Side-chain replacements in a minibinder for a Roadblock/LAMTOR2 protein

The target is a Roadblock/LAMTOR2 domain-containing protein from Desulfoluna.

Target sequence: MTTILDFIKIARIKGVDSYCLVAADGRRMAGNTTHADAFCGDLARLARESAKATEDTSFDPPESLSIRGPETSLIIIPVGGYTLGITTAAETPEGPLINDVQAFLRRIRHQHTVSQKS

Starting binder sequence: SDSNTKTFHFTIRITKDGVHVEDEVEVEAEVDPETGRATLKGSFEDPDGVVKALEVEVEIVQTPDTSFTVLRLRIKKN

This is the structural model for those sequences.
């Protein structure tokens, strides 16, 4: 079982103000209490639209999308069958943050594969 | 009226034929003062000069605490 509890550690990554993890069907799997239900629903729709938008192209589905506004940035990272949404301060360097989050996600996926085999 | 114009940056990380492509677009968008919604449109091109423009349309809504969320994302190949 992929442990949703491992995703809670995303909130501990430096630069993450809040997060929401949603399944492909739109169910909220994890997230901060400050996220609105509408936010989580929008992430599920984004995951479906991103996959559909690239079907007729040579591009793979986007690895991440970030939108930096005047005060806050929204970062969206597809994770297998899930979609992760993260908010951060607009001044936070997005590249390093995205790299740190993706490295963490790769580690927990690897840990689960090893545990399931042993 | 111009106080409703805000600047946004898109960054997209995408893979094409096994090669990572990352692009950023700066967009000025007018935020609707009644709904808090804005539509951001931009075009991304392959940095290797291959003519493949990705048109991105993002509809956002800004919340009272300065957060925002994505209502819609569309990516098209030209």

All structures and outcomes here are computed predictions, and none has been confirmed by experiment.

What does the replacement p.Phe10Leu, in the first strand of the starting binder, do to the complex?

Prediction: It is predicted to stabilize the complex. Both phenylalanine and leucine rest against target Ile67, so the smaller, more flexible leucine may simply fit this hydrophobic spot better. This candidate becomes the parent, the best design so far and the basis for the next replacement.

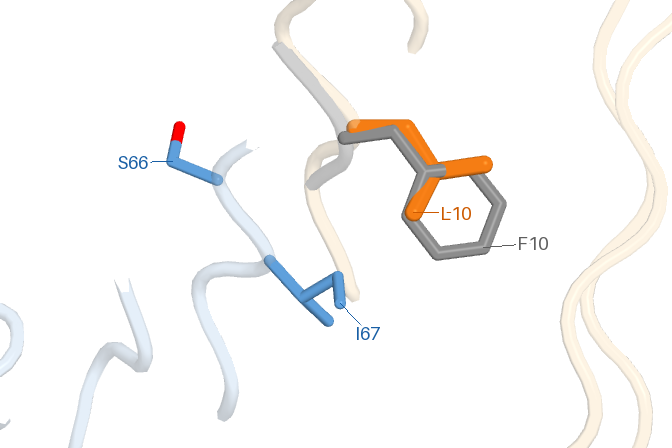
Close-up of p.Phe10Leu, with the old side chain in gray, the new one in orange, and target Ser66 and Ile67 in blue. These views use one predicted model apiece and draw its polar contacts as dashes; only those that persist from model to model count as bonds in the text.

How does the binder respond to p.Arg13Glu, farther along the first strand?

Prediction: It is far less likely to bind, by the model. Binder Arg13 makes backbone hydrogen bonds with target Glu63 and Ser64, lies against Ile98 and hydrogen bonds to Asn99. With glutamate, no reliable bound arrangement emerges, perhaps because a shorter, negative side chain loses that reach and repels target Glu63. The parent keeps arginine.

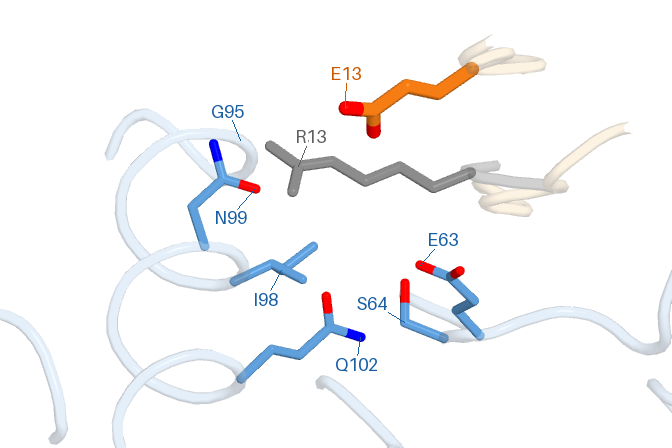
The replacement p.Arg13Glu with target residues including Glu63, Ser64, Ile98 and Asn99.

What follows from p.Phe8Asp in the same strand?

Prediction: The modelled interaction gets much weaker. The ring of binder Phe8 covers Gly69 and Pro70 in a target loop, whereas the aspartate candidate cannot be placed with confidence. Glycine and proline suit a flat, nonpolar partner and probably offer a carboxylate little in return for shedding water. The parent is unchanged.

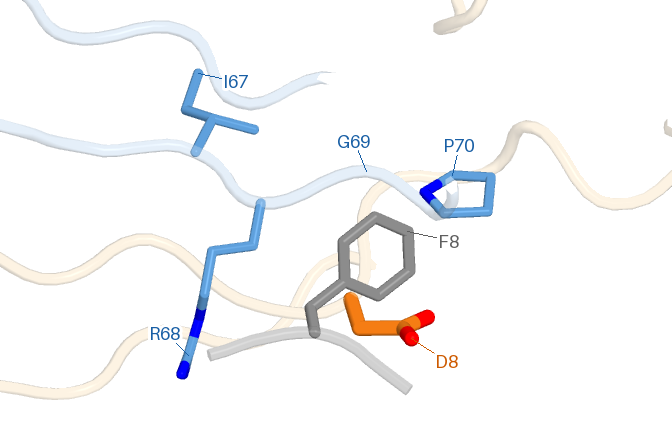
The replacement p.Phe8Asp beside target Ile67, Arg68, Gly69 and Pro70.

And what of a positive charge at that position, p.Phe8Lys?

Prediction: This is a far poorer predicted binder than the parent. The ring that met target Gly69 and Pro70 is gone, and the model finds no convincing complex. Since both charges fare badly, the likely cause is the loss of a broad hydrophobic face. Binder Phe8 stays.

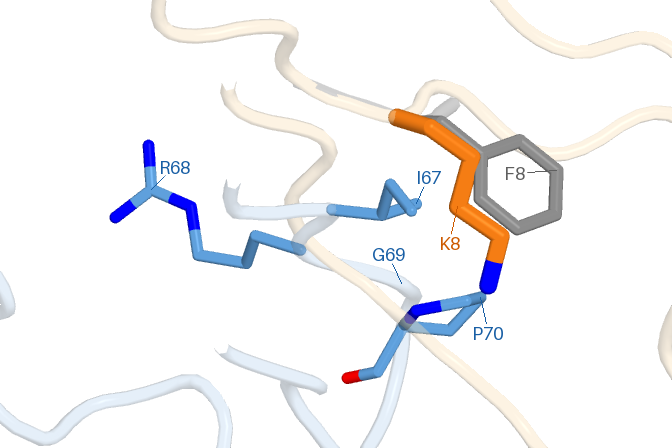
The p.Phe8Lys candidate laid onto the parent's pose, with target Ile67, Arg68, Gly69 and Pro70.

What is the effect of p.Ile12Lys, also in the first strand?

Prediction: It is predicted to destabilize the complex greatly. Binder Ile12 makes a nonpolar contact with target Pro62, and with lysine the binder's placement becomes uncertain. Burying a charge against the proline ring would plausibly be costly. The parent retains isoleucine.

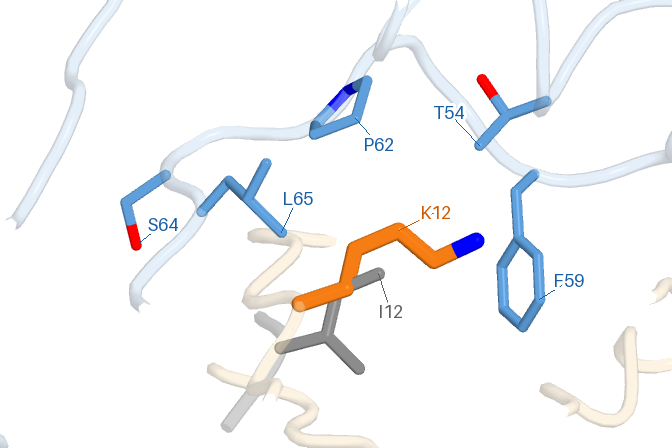
The replacement p.Ile12Lys among target Thr54, Phe59, Pro62, Ser64 and Leu65.

How does the first-strand candidate p.Leu10Thr compare with the parent?

Prediction: It is predicted to bind much more weakly. Binder Leu10 sits against target Ile67, but threonine yields no dependable binding mode. Although threonine suits strands, it is probably too short and polar for a site that accepts phenylalanine and favors leucine. Leucine is kept.

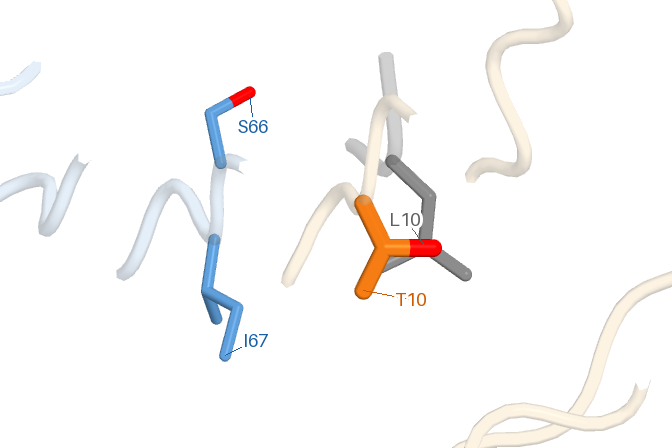
The replacement p.Leu10Thr next to target Ser66 and Ile67.

What happens with p.Asp17Leu, in the loop after the binder's first strand?

Prediction: The modelled interaction is about the same. Aspartate and leucine each only graze target Ser58, so the added hydrophobic surface seems to have little to cover. The replacement is not carried forward.

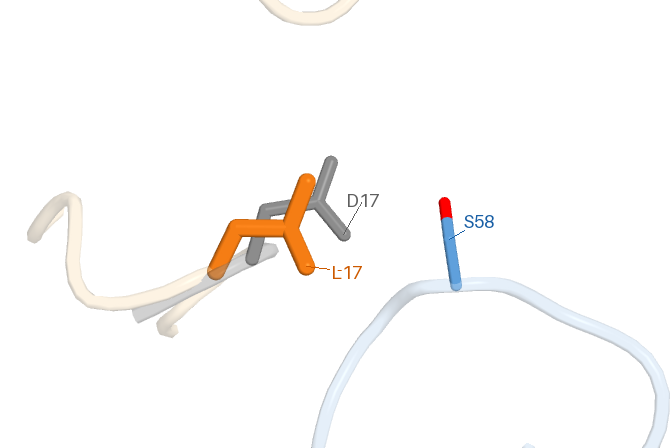
The replacement p.Asp17Leu near target Ser58.

What does p.Phe68Val do in the binder's fifth strand?

Prediction: It gives a poorer predicted binder. Phenylalanine nestles against target Ile67 and Leu74, while valine merely brushes target Ala38 and appears too small to fill the same space. Elsewhere, binder Thr15 loses its backbone hydrogen bond and packing with target Asp60, and binder Lys16 leaves target Phe59. The parent stands.

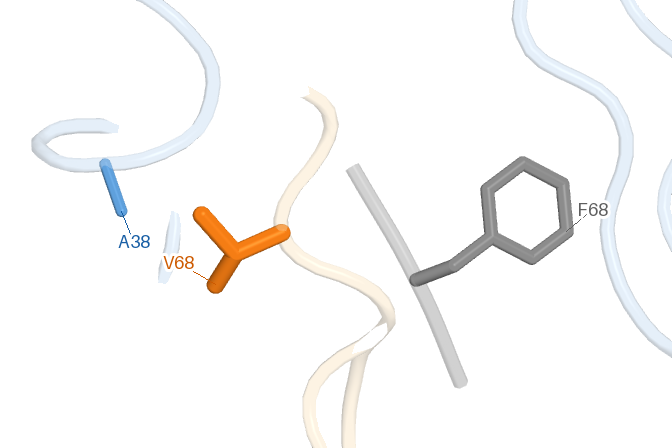
The replacement p.Phe68Val near target Ala38, with the old binder laid onto the new pose.

How does p.Ile75Phe, later in the fifth strand, affect binding?

Prediction: Predicted binding is essentially unchanged. Isoleucine touches Ala53 in a target helix, and the larger ring reaches both Ser50 and Ala53. Meanwhile binder Thr15 stops packing against target Asp60, which may offset any gain. The parent keeps isoleucine.

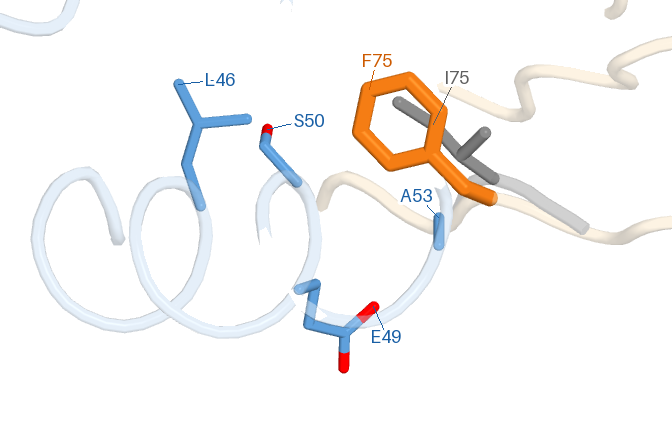
The replacement p.Ile75Phe with target Leu46, Glu49, Ser50 and Ala53, the old binder laid onto the new pose.

Back in the first strand, what comes of p.Ile14Trp?

Prediction: The candidate is predicted to bind more tightly. Like isoleucine, tryptophan contacts target Phe59 and Pro62, and its broad indole may cover these two loop rings more fully. The gain comes even though binder Arg13 loses its hydrogen bond to target Asn99, and binder Thr15 and Leu73 lose packing with target Asp60 and Leu65, respectively. This candidate becomes the parent.

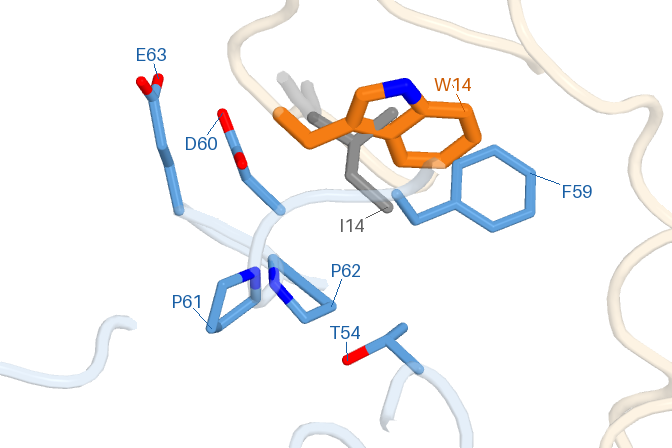
The replacement p.Ile14Trp with target Thr54 and the stretch from Phe59 to Glu63.

What results from p.Glu45Asp in the binder's third strand?

Prediction: The candidate is about as likely to bind as the parent, by the model. Glutamate has no consistent target partner, and aspartate, with the same charge, only skims target Phe59. Binder Val51 and Val70 gain contacts with target Thr57 and Leu74, while binder Pro47 and Leu54 lose theirs with target Phe59 and Ala53. The parent remains as it is.

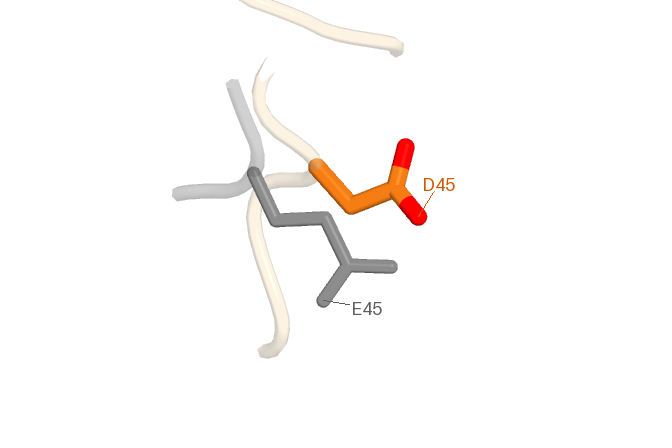
The replacement p.Glu45Asp, with no target residue close enough to be drawn.

How does p.His9Thr fare in the first strand?

Prediction: The predicted stability of the complex holds level. Histidine's side chain lies along target Arg68 and hydrogen bonds to it, whereas threonine keeps only the bond between the backbones. Binder Val51 also gains a contact with target Thr57. Histidine's extra contacts may be worth little, or threonine's preference for strands may compensate. The replacement is not kept.

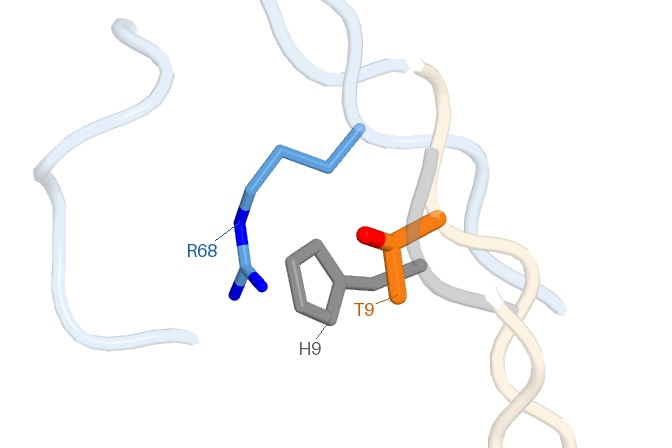
The replacement p.His9Thr beside target Arg68.

What does the model make of p.His20Lys in the binder's second strand?

Prediction: It is a comparable predicted binder. A hydrogen bond to target Glu63 becomes a salt bridge, and binder Lys16 gains a hydrogen bond to target Ser58. Water competes for such polar groups, which could explain why these pairings bring no clear benefit. The parent keeps histidine.

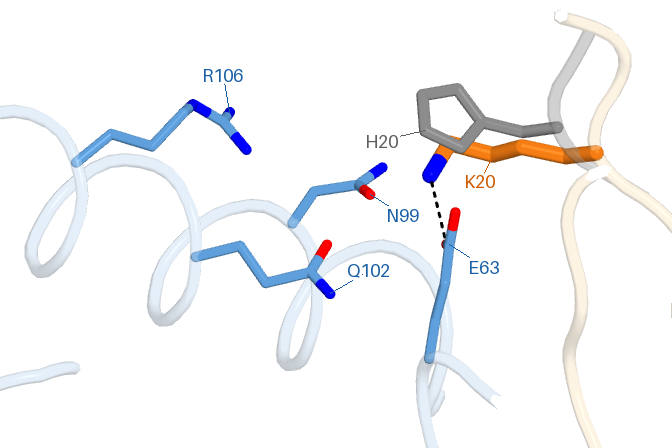
The replacement p.His20Lys with target Glu63, Asn99, Gln102 and Arg106.

What is the outcome of p.His9Tyr in the first strand?

Prediction: The modelled interaction gets much stronger. Tyrosine retains the backbone hydrogen bond and packing with target Arg68, without histidine's side-chain hydrogen bond. Since threonine also gives up that bond at no evident cost, the advantage may lie in a larger aromatic face against the arginine. Wider shifts could contribute too: binder Phe44, Asp46 and Pro47 gain contacts with target Ala53, Thr57 and Thr54, respectively, while binder Leu54 and Val58 part from target Ala53 and Ile67. This candidate becomes the parent.

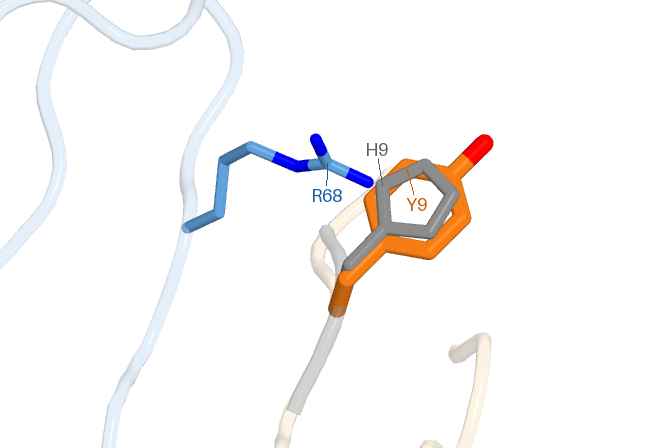
The replacement p.His9Tyr beside target Arg68.

What happens when a binder loop receives p.Asp48Leu?

Prediction: The replacement is predicted to destabilize the complex. Aspartate rests against target Thr57, but leucine finds no lasting partner, suggesting that this polar target loop prefers a small polar neighbor. Binder Asp46 moves from target Thr57 to Phe59, and binder Lys16 and Phe44 lose target Phe59 and Ala53. New contacts from binder Ile12 and Val51 to target Leu65 and Thr57 apparently do not compensate. The parent is retained.

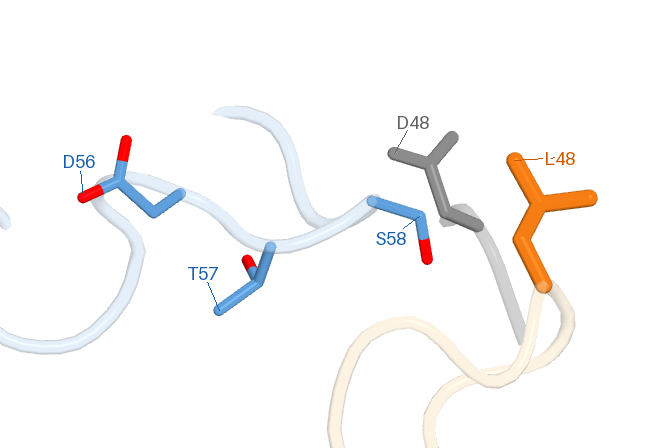
The replacement p.Asp48Leu near target Asp56, Thr57 and Ser58.

How does the complex respond to p.Arg13Lys in the binder's first strand?

Prediction: The candidate is predicted to bind more weakly. Lysine preserves the backbone hydrogen bonds with target Glu63 and Ser64 but lacks arginine's packing against Glu63 and Ile98. Binder Phe44, Asp46 and Pro47 also lose target Ala53, Thr57 and Thr54. Taken with the larger penalty for glutamate, this suggests that both positive charge and arginine's long, flat-ended shape matter. Arginine stays.

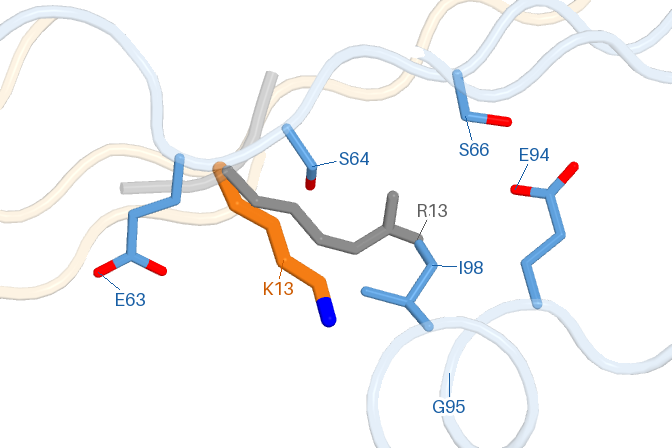
The replacement p.Arg13Lys with target residues including Glu63, Ser64, Glu94 and Ile98.

What follows from p.Lys16Met, at the end of that strand?

Prediction: The candidate is far less likely to bind, by the model. Both side chains lie against target Ser58 and Phe59, so the local contacts do not explain the drop. Losing a positive charge near target Asp60 is one possible cause. Binder Phe44, Asp46 and Pro47 again lose target Ala53, Thr57 and Thr54, while binder Ile12 and Phe68 gain target Leu65 and Thr72. The parent keeps lysine.

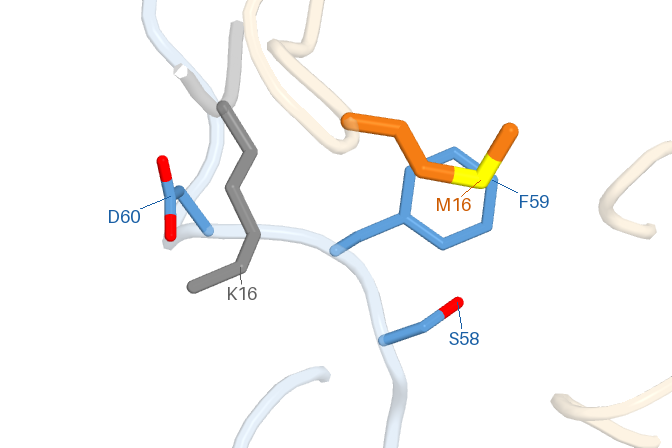
The replacement p.Lys16Met alongside target Ser58, Phe59 and Asp60.

The best design overall carries p.His9Tyr, p.Phe10Leu and p.Ile14Trp. It is a far better predicted binder than the starting design, and its interface is modelled with confidence.

Final binder sequence: SDSNTKTFYLTIRWTKDGVHVEDEVEVEAEVDPETGRATLKGSFEDPDGVVKALEVEVEIVQTPDTSFTVLRLRIKKN

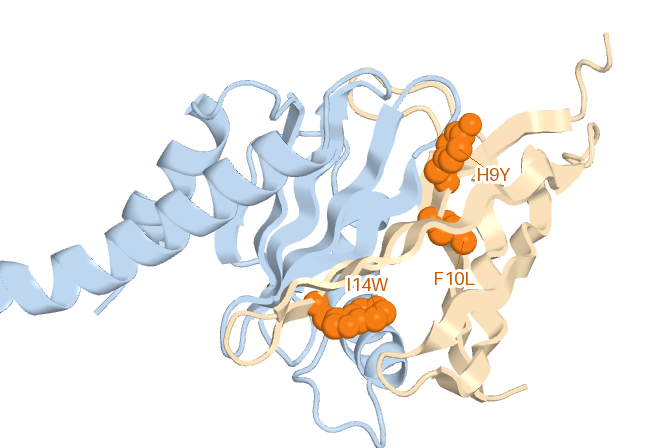
The whole final complex, with the target in pale blue, the binder in pale orange and the side chains that differ from the start as orange spheres.

For this target, the predictions favor a binder whose first strand pairs backbone to backbone, through positions 9, 11 and 13, with target Arg68, Ser66, Ser64 and Glu63. Along that strand they favor aromatic rings at binder Phe8, Tyr9 and Trp14, facing target Pro70, Arg68 and Phe59, and aliphatic side chains at binder Leu10 and Ile12, facing target Ile67 and Pro62. Arginine is preferred at binder position 13 and lysine at 16. Beyond that strand, a bulky hydrophobic binder Phe68 suits target Ile67 and Leu74, and a small polar binder Asp48 suits target Thr57.

The predictions argue against charges at binder positions 8 and 12, a short polar residue at 10, an acid at 13, methionine at 16, leucine at 48 and a small side chain at 68. The replacements tried at 17, 20, 45 and 75 make little difference, so an added contact or salt bridge does not by itself imply tighter predicted binding.